Client: My target is a DUF1540 domain-containing protein from an Acholeplasmataceae bacterium: MPRLKCGVDTCTYWHEQYCVRDGILVKGETALSEAETKCSSYRFGDRKATDRSYKFEIGKIGDPKFLDVNCEAVYCVYNKRRICHAEDIKIDGSRARRSSETFCSSFDLKKSSV

My starting binder is an antibody Fv: VH: QVQLVQSGAEVKKPGSSVKVSCKASGGTSRSKSIHWVRQAPGQGLEWMGEIYPSYDDADYNQRFKGRVTITADESTSTAYMELSSLRSEDTAVYYCARSEILPDDGLRFIWGQGTLVTVSS VL: DIVMTQTPLSLSVTPGQPASISCRSSQSLGLGDGDTQVHWYLQKPGQSPQLLIYEVSNRASGVPDRFSGSGSGTDFTLKISRVEAEDVGVYYCMQSLSDPWTFGQGTKLEIK

Modelled complex:
């Protein structure tokens, strides 16, 4: 489970640089760069929400939050069986009004075997 | 252990729609996707699309774009595939399938029993 | 779409003899770390497909060790060291690297 930092402050699930969802889905099956990825779990909103029984850790404001990350960007070095295995990831897109304006800035392209 | 149970066989007329259900028993991780694969009589396997039920997020094979809709009801652990504007070449067995990642990092793939859809005039 | 091409399409084998099935992809499926998304399925008569080999060479749980897989790049092979009567069915290779997931045409294995 990666630690996720999120810079998408227009997302209804954004709370002080982390995501209060139970998990997210990153899209970009053909992505060869971070700009071609997106967080499809993004929802625009200035009112903050949380998934069902999410419990916010008191005293952990600004600390990394671990959550499930499914990822369709199969060309990323951290992708295995459409699950993100990175220790840390960052989702960016600070002015996003839609999921297509978000991206995984931790995306790192696999190199072909030689 | 997960089992996938599909709805029964259907006979449809050209131009109509069919909706096949796939109920999962034995509940598993929310990060698992459900896939739909069909097999025409005497033919090979063709991937139709997938859904992540927890995210309500579906992707489709472009060959079916506009005709296939994949949905899920997480409260009943049931996924659905609806194919519209049916043609005789849509006569096939429709399977749902789901991957499982075992504790030893092994992979298992669970298939439903299949649903025969026959399209005839 | 990535095309998976199987050869042969039909195979008739005497029990106890080896069998070999080839699968070739239209583009390289290797991405530099050995995480190659090529899998083999067996569909026995009247049954749903069942996974035999995942990620080129790993046997699925419960699959006998007479089944083995190998390959890299665009060329992949399923081998059965000694064919048994229960091995009758249609064998499919499949890639899950790219949507749409695609299957080979199938290889029907029969007993002589």
């Amino acid at each position: 489970m990666p630690r996720l930092k999120c810079g998408v402050d227009t997302c209804t699930y954004w709370h002080e640089q982390y995501c209060v969802r139970d998990g997210i889905l990153v899209k970009g099956e053909t992505a060869l760069s971070e700009a071609e990825t997106k967080c499809s779990s993004y929802r625009f909103g200035d009112r903050k929400a949380t998934d069902r029984s999410y419990k916010f850790e008191i005293g952990k404001i600004g600390d990394p939050k671990f959550l499930d990350v499914n990822c369709e960007a199969v060309y990323c070095v951290y992708n295995k069986r459409r699950i993100c295995h990175a220790e840390d990831i960052k989702i960016d897109g600070s002015r996003a009004r839609r999921s297509s304006e978000t991206f995984c800035s931790s995306f790192d392209l696999k190199k072909s075997s030689v | 252990q997960v089992q996938l149970v599909q709805s029964g066989a259907e006979v449809k007329k050209p131009g109509s729609s069919v909706k096949v259900s796939c109920k999962a028993s034995g509940g598993t991780s929310r990060s698992k996707s459900i896939h739909w694969v069909r097999q025409a009589p005497g033919q090979g396997l063709e991937w139709m699309g997938e859904i992540y039920p927890s995210y309500d997020d579906a992707d489709y094979n472009q060959r079916f774009k506009g005709r296939v809709t994949i949905t899920a009801d997480e409260s009943t652990s049931t996924a659905y595939m609806e194919l519209s504007s049916l043609r005789s070449e849509d006569t096939a067995v429709y399977y749902c399938a789901r991957s499982e990642i075992l504790p030893d990092d092994g992979l298992r793939f669970i298939w439903g029993q299949g649903t025969l859809v026959t399209v005839s005039s | 779409d990535i095309v998976m091409t199987q050869t042969p399409l039909s195979l008739s084998v005497t029990p106890g003899q080896p069998a070999s099935i080839s699968c070739r992809s239209s583009q390289s499926l290797g991405l530099g770390d050995g995480d190659t998304q090529v899998h083999w399925y067996l569909q026995k008569p009247g049954q749903s497909p069942q996974l035999l080999i995942y990620e080129v060479s790993n046997r699925a749980s419960g699959v006998p060790d007479r089944f083995s897989g190998s390959g890299s790049g665009t060329d992949f092979t399923l081998k059965i060291s000694r064919v048994e009567a229960e091995d009758v069915g249609v064998y499919y290779c499949m890639q899950s690297l790219s949507d749409p997931w695609t299957f080979g045409q199938g290889t029907k294995l029969e007993i002589k």

Where do they meet?

Consultant: The site spans strands and loops of the target. I'll mark binder residues HC or LC, for heavy or light chain, numbered sequentially along each chain. HC CDR-H2 lies against the target's strand residues Gly23 to Leu25 and Asn70, while CDR-H3 meets Arg81 in a target loop. The LC reaches target loop residues including Glu29, Val74, Tyr75 and Lys110. All the structures and outcomes we discuss are computed rather than measured.

Client: Is there any binding benefit from HC S31F?

Consultant: No predicted benefit, and no harm. HC Ser31, in CDR-H1, makes a backbone hydrogen bond to target Asn70. Phenylalanine keeps that bond and rests its ring against target Asp68, but the extra contact apparently adds little. The starting design remains our template, meaning the best design so far.

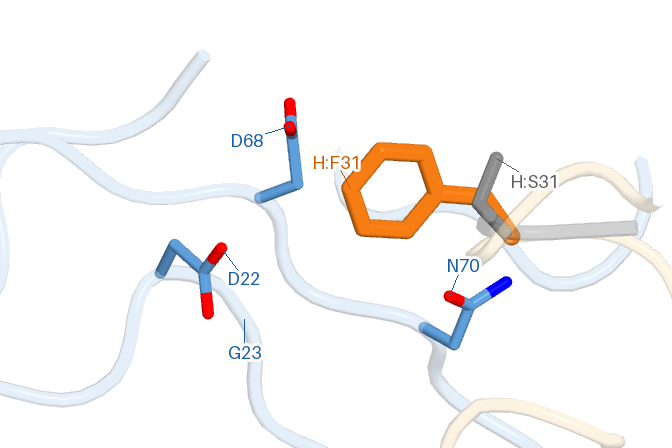
HC S31F near target Asp68 and Asn70, with the old side chain in gray, the new one in orange and target residues in blue. Here and below, any dashes link polar atoms that lie close in one sampled model; a bond that most other predictions lack is treated as absent in the text.

Client: My colleague thinks HC Y52L binds more poorly than the template. What is your opinion?

Consultant: The prediction agrees with your colleague. HC Tyr52, in CDR-H2, lies against target Leu25 and Asn70. The leucine variant can't be placed reliably on the target, so its contacts are unknown. My inference is that a branched aliphatic group can't replace the broad, flat ring against these strands.

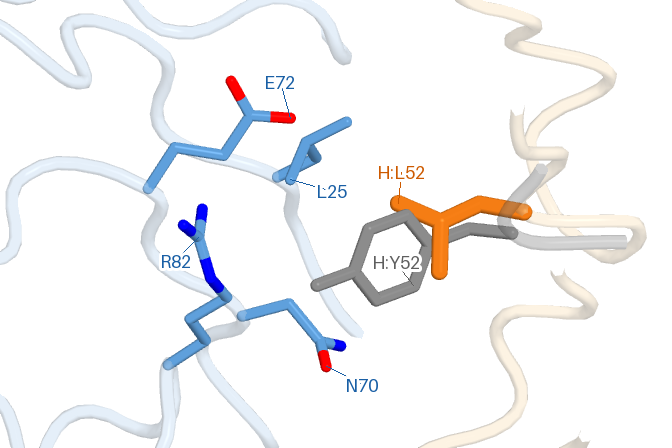
HC Y52L with target Leu25, Asn70, Glu72 and Arg82.

Client: Assume HC Y52K is introduced. Is binding predicted to drop?

Consultant: Yes, it's predicted to drop. Lysine might seem a match for nearby target Glu72, but no dependable binding arrangement emerges. Since both a hydrophobic and a charged replacement fall short, the tyrosine's fit against target Leu25 and Asn70 probably matters.

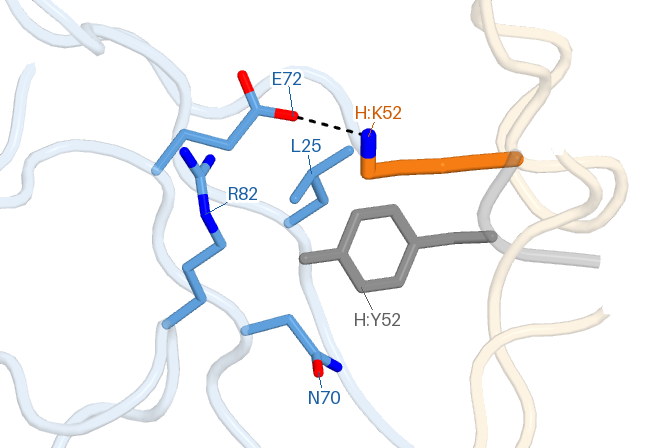
HC Y52K with target Leu25, Asn70, Glu72 and Arg82.

Client: Any benefit from HC Y55V?

Consultant: None. It's a predicted liability. HC Tyr55, also in CDR-H2, covers target Gly23, Ile24, Leu25 and Asn70, and hydrogen bonds to that asparagine. The variant's placement is uncertain, but valine is short and has no hydroxyl, so it likely can't supply that mix of coverage and polar contact.

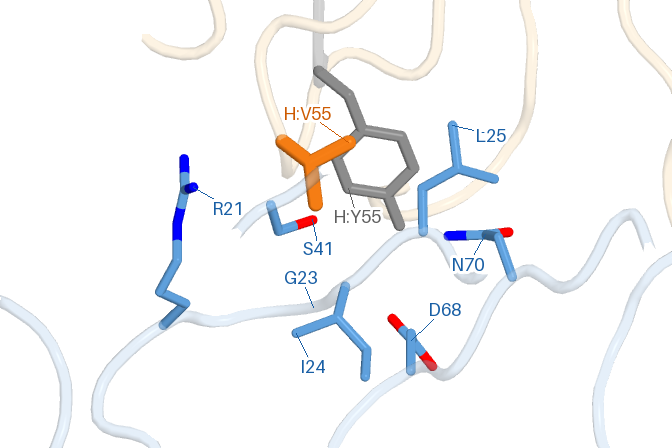
HC Y55V with target Gly23, Ile24, Leu25 and Asn70.

Client: Is it true, as my colleague thinks, that HC S31T weakens binding?

Consultant: No, predicted binding is comparable. Like phenylalanine, threonine preserves the backbone bond to target Asn70 and adds contact with Asp68. A bond made through the backbone may explain why such different side chains are tolerated. The template keeps serine.

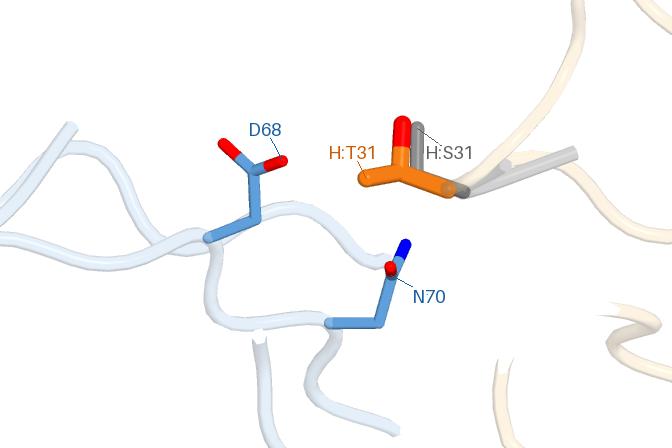
HC S31T beside target Asp68 and Asn70.

Client: Suppose we introduce LC D35Y. Is binding predicted to drop?

Consultant: No, it's predicted to rise. LC Asp35, in CDR-L1, forms a salt bridge with target Lys110. Tyrosine gives that up and settles against target Lys80 and Arg81, while a backbone hydrogen bond from LC Ser96 to target Arg82 disappears. Lysine and arginine have long aliphatic stems that suit an aromatic ring, and LC Asp33 already pairs with target Lys110, so the trade plausibly costs little. This variant becomes the template.

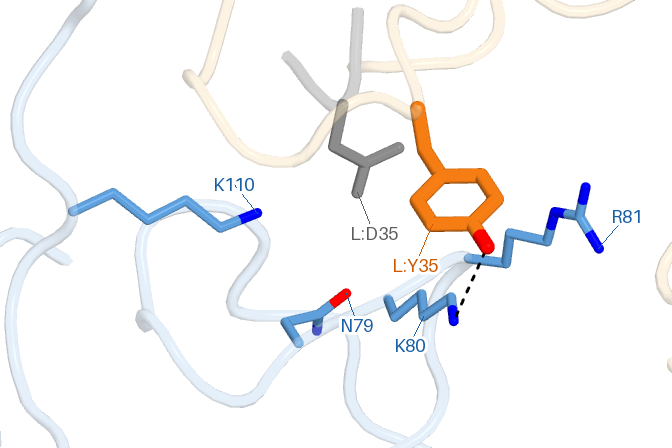
LC D35Y with target Lys80, Arg81 and Lys110.

Client: Does LC D33K bring any benefit?

Consultant: None. Predicted binding is far worse. LC Asp33, in the same loop, lies against target Lys110 and forms a salt bridge with it. The variant has no trustworthy pose, but reversing the charge would presumably turn that attraction into repulsion.

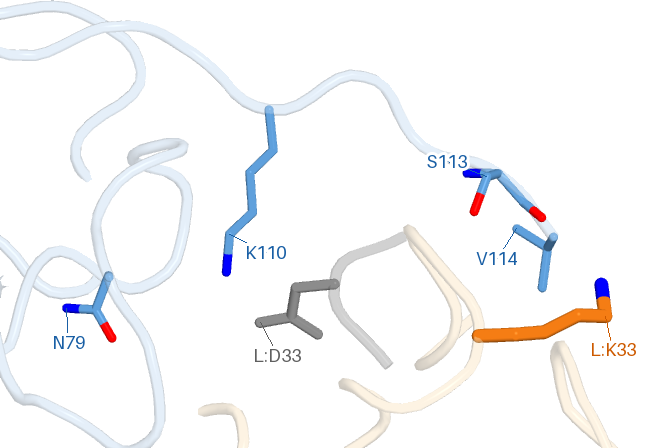
LC D33K laid onto the earlier design's pose, with target Asn79, Lys110, Ser113 and Val114.

Client: My colleague and I disagree about LC L97Y. Does it bind more poorly or more strongly than the template?

Consultant: More poorly, according to the prediction. LC Leu97, in CDR-L3, makes hydrophobic contact with target Val74 and a backbone hydrogen bond to Arg82. Tyrosine may be too bulky for that spot, although the modelled complex is too uncertain to show what it does.

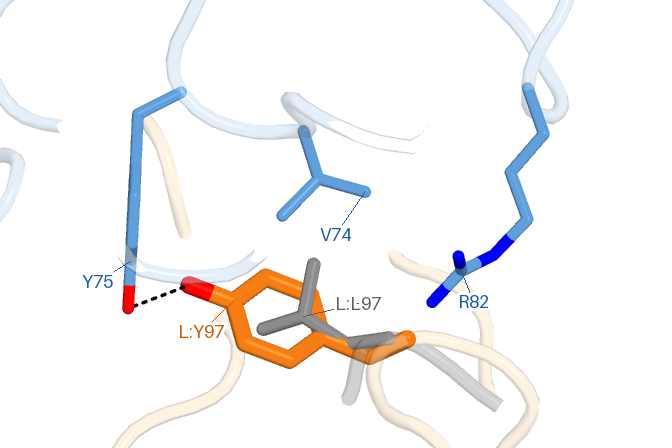
LC L97Y with target Val74, Tyr75 and Arg82.

Client: Assume LC D99T is made. Should we expect binding to fall?

Consultant: No, it's expected to rise. In the template, LC Asp99 of CDR-L3 has a salt bridge with target Arg82, but it also sits against the like-charged target Glu29, to which it makes a backbone hydrogen bond. Threonine keeps that bond and adds a side-chain hydrogen bond to the glutamate. The salt bridge goes, as does a hydrogen bond from LC Ser98 to target Glu29. I infer that replacing a repelling charge with a neutral donor outweighs those losses. The change joins LC D35Y in the template.

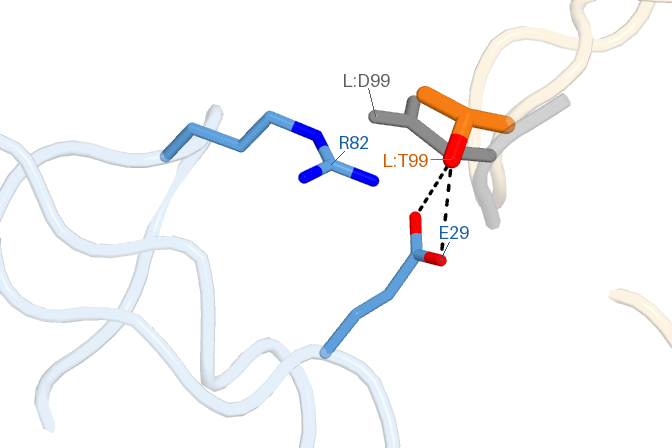
LC D99T with target Glu29 and Arg82.

Client: Is anything gained with HC I101M?

Consultant: No, it's a predicted liability. HC Ile101, in CDR-H3, rests against target Arg81, whereas methionine contacts target His85 instead. LC Ser98 regains its bond to target Glu29, without making up the difference. The branched, less flexible isoleucine probably gives the arginine a better surface to lie on.

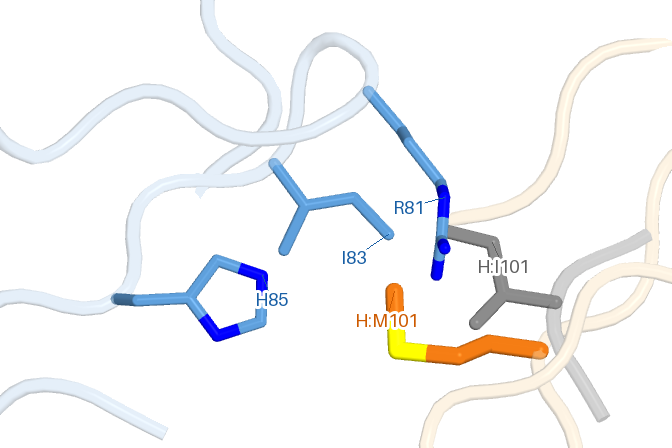
HC I101M with target Arg81, Ile83 and His85.

Client: My colleague asks how HC D105G compares with the template. What is your view?

Consultant: It's predicted to bind more poorly. HC Asp105, also in CDR-H3, holds target Arg81 through both a backbone hydrogen bond and a salt bridge. Glycine retains only the backbone bond. That suggests the carboxylate matters, though glycine may also loosen the loop.

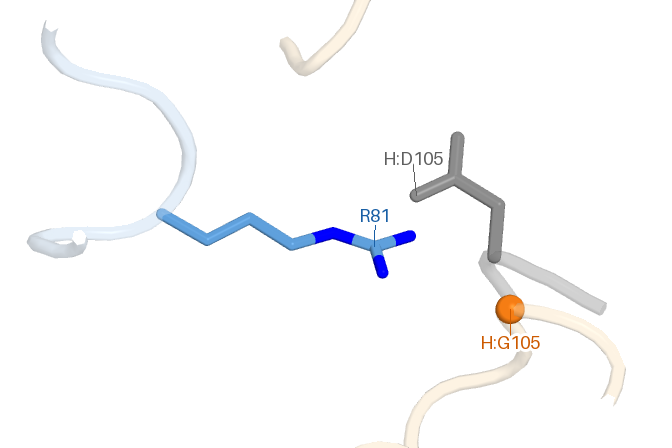
HC D105G beside target Arg81.

Client: If HC D57E is introduced, is binding predicted to drop?

Consultant: Yes, a drop is predicted. HC Asp57, in CDR-H2, touches target Leu25, hydrogen bonds to Ser40 and forms a salt bridge with Lys27. Glutamate keeps the contacts with target Leu25 and Ser40, and even adds packing on Ser40 and a hydrogen bond to Ser41, while HC Ser31 gains contact with target Asp68. But the salt bridge is lost. The longer side chain seems to carry the same charge away from its best partner.

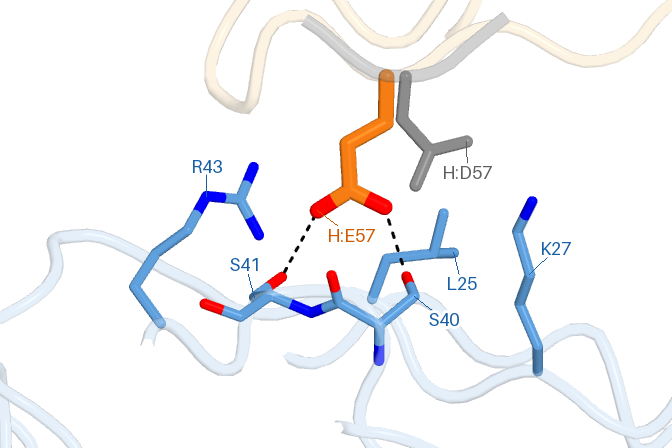
HC D57E with target Leu25, Lys27, Ser40 and Ser41.

Client: Any binding benefit from LC S98L?

Consultant: Yes, a predicted benefit. In the template, LC Ser98 of CDR-L3 only grazes target Glu29 and Arg82. Leucine fits against that glutamate, and LC Thr99 now packs against it too. Farther off, HC Arg30 gains contact with target Asp22. Even a charged residue has nonpolar carbons to cover, so leucine plausibly fills unused space along the glutamate's stem. The template takes this change.

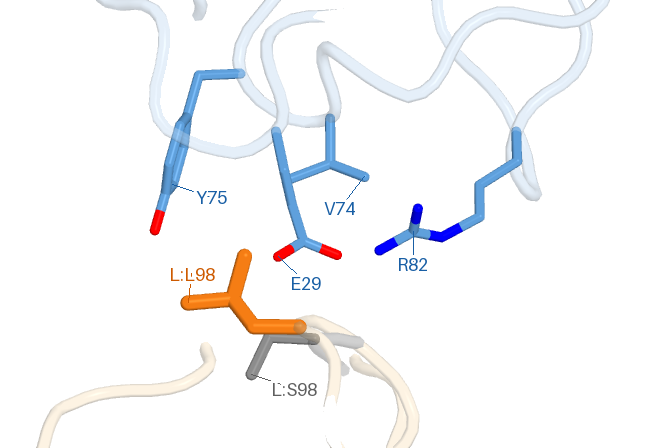
LC S98L with target Glu29, Val74, Tyr75 and Arg82.

Client: My colleague also wonders about LC Y35E. Is it weaker, stronger or comparable?

Consultant: It's predicted to be weaker. In this template, LC Tyr35 lies against target Lys80 and Arg81 and hydrogen bonds to Lys80. Glutamate leaves them for a salt bridge with target Lys110, while LC Asp33 loses both its packing and its salt bridge there. The new acid seems merely to displace an existing partner. Both acids at this position rank below tyrosine, which stays.

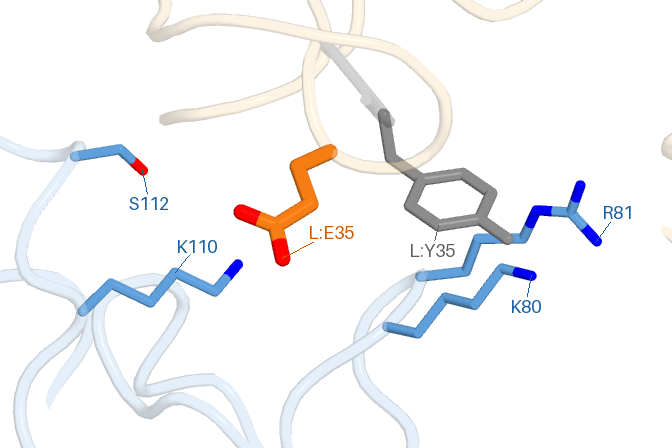
LC Y35E with target Lys80, Arg81 and Lys110.

Client: Which design is best overall?

Consultant: The one carrying LC D35Y, S98L and D99T, with the HC unchanged: VH: QVQLVQSGAEVKKPGSSVKVSCKASGGTSRSKSIHWVRQAPGQGLEWMGEIYPSYDDADYNQRFKGRVTITADESTSTAYMELSSLRSEDTAVYYCARSEILPDDGLRFIWGQGTLVTVSS VL: DIVMTQTPLSLSVTPGQPASISCRSSQSLGLGDGYTQVHWYLQKPGQSPQLLIYEVSNRASGVPDRFSGSGSGTDFTLKISRVEAEDVGVYYCMQSLLTPWTFGQGTKLEIK

Its predicted binding is far better than the starting design's, and the modelled interface is moderately confident.

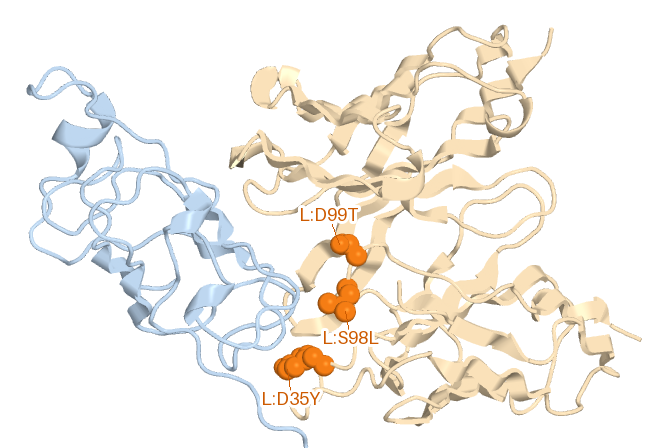
The whole final complex, with the target in pale blue, the binder in pale orange and side chains that differ from the start as orange spheres.

Client: So what does this target want from a binder?

Consultant: On the strands around target Leu25 and Asn70, the predictions favor broad aromatic side chains, supplied by HC Tyr52 and Tyr55. HC position 31, which bonds through its backbone, accepts serine, threonine or phenylalanine.

For the target's basic residues, they favor well-placed acids: HC Asp57 for Lys27, HC Asp105 for Lys80 and Arg81, and LC Asp33 for Lys110. They also favor packing around target Arg81, from HC Ile101 and LC Tyr35. In CDR-L3, they favor LC Leu97 against target Val74, and uncharged partners for target Glu29, with LC Leu98 packing and LC Thr99 donating a hydrogen bond.

They argue against removing the CDR-H2 rings, lengthening HC Asp57, stripping the charge from HC Asp105 and especially reversing it at LC Asp33. They also disfavor methionine at HC 101, tyrosine at LC 97, an acid at LC 99 facing target Glu29, and an acid at LC 35, where target Lys110 already has a partner.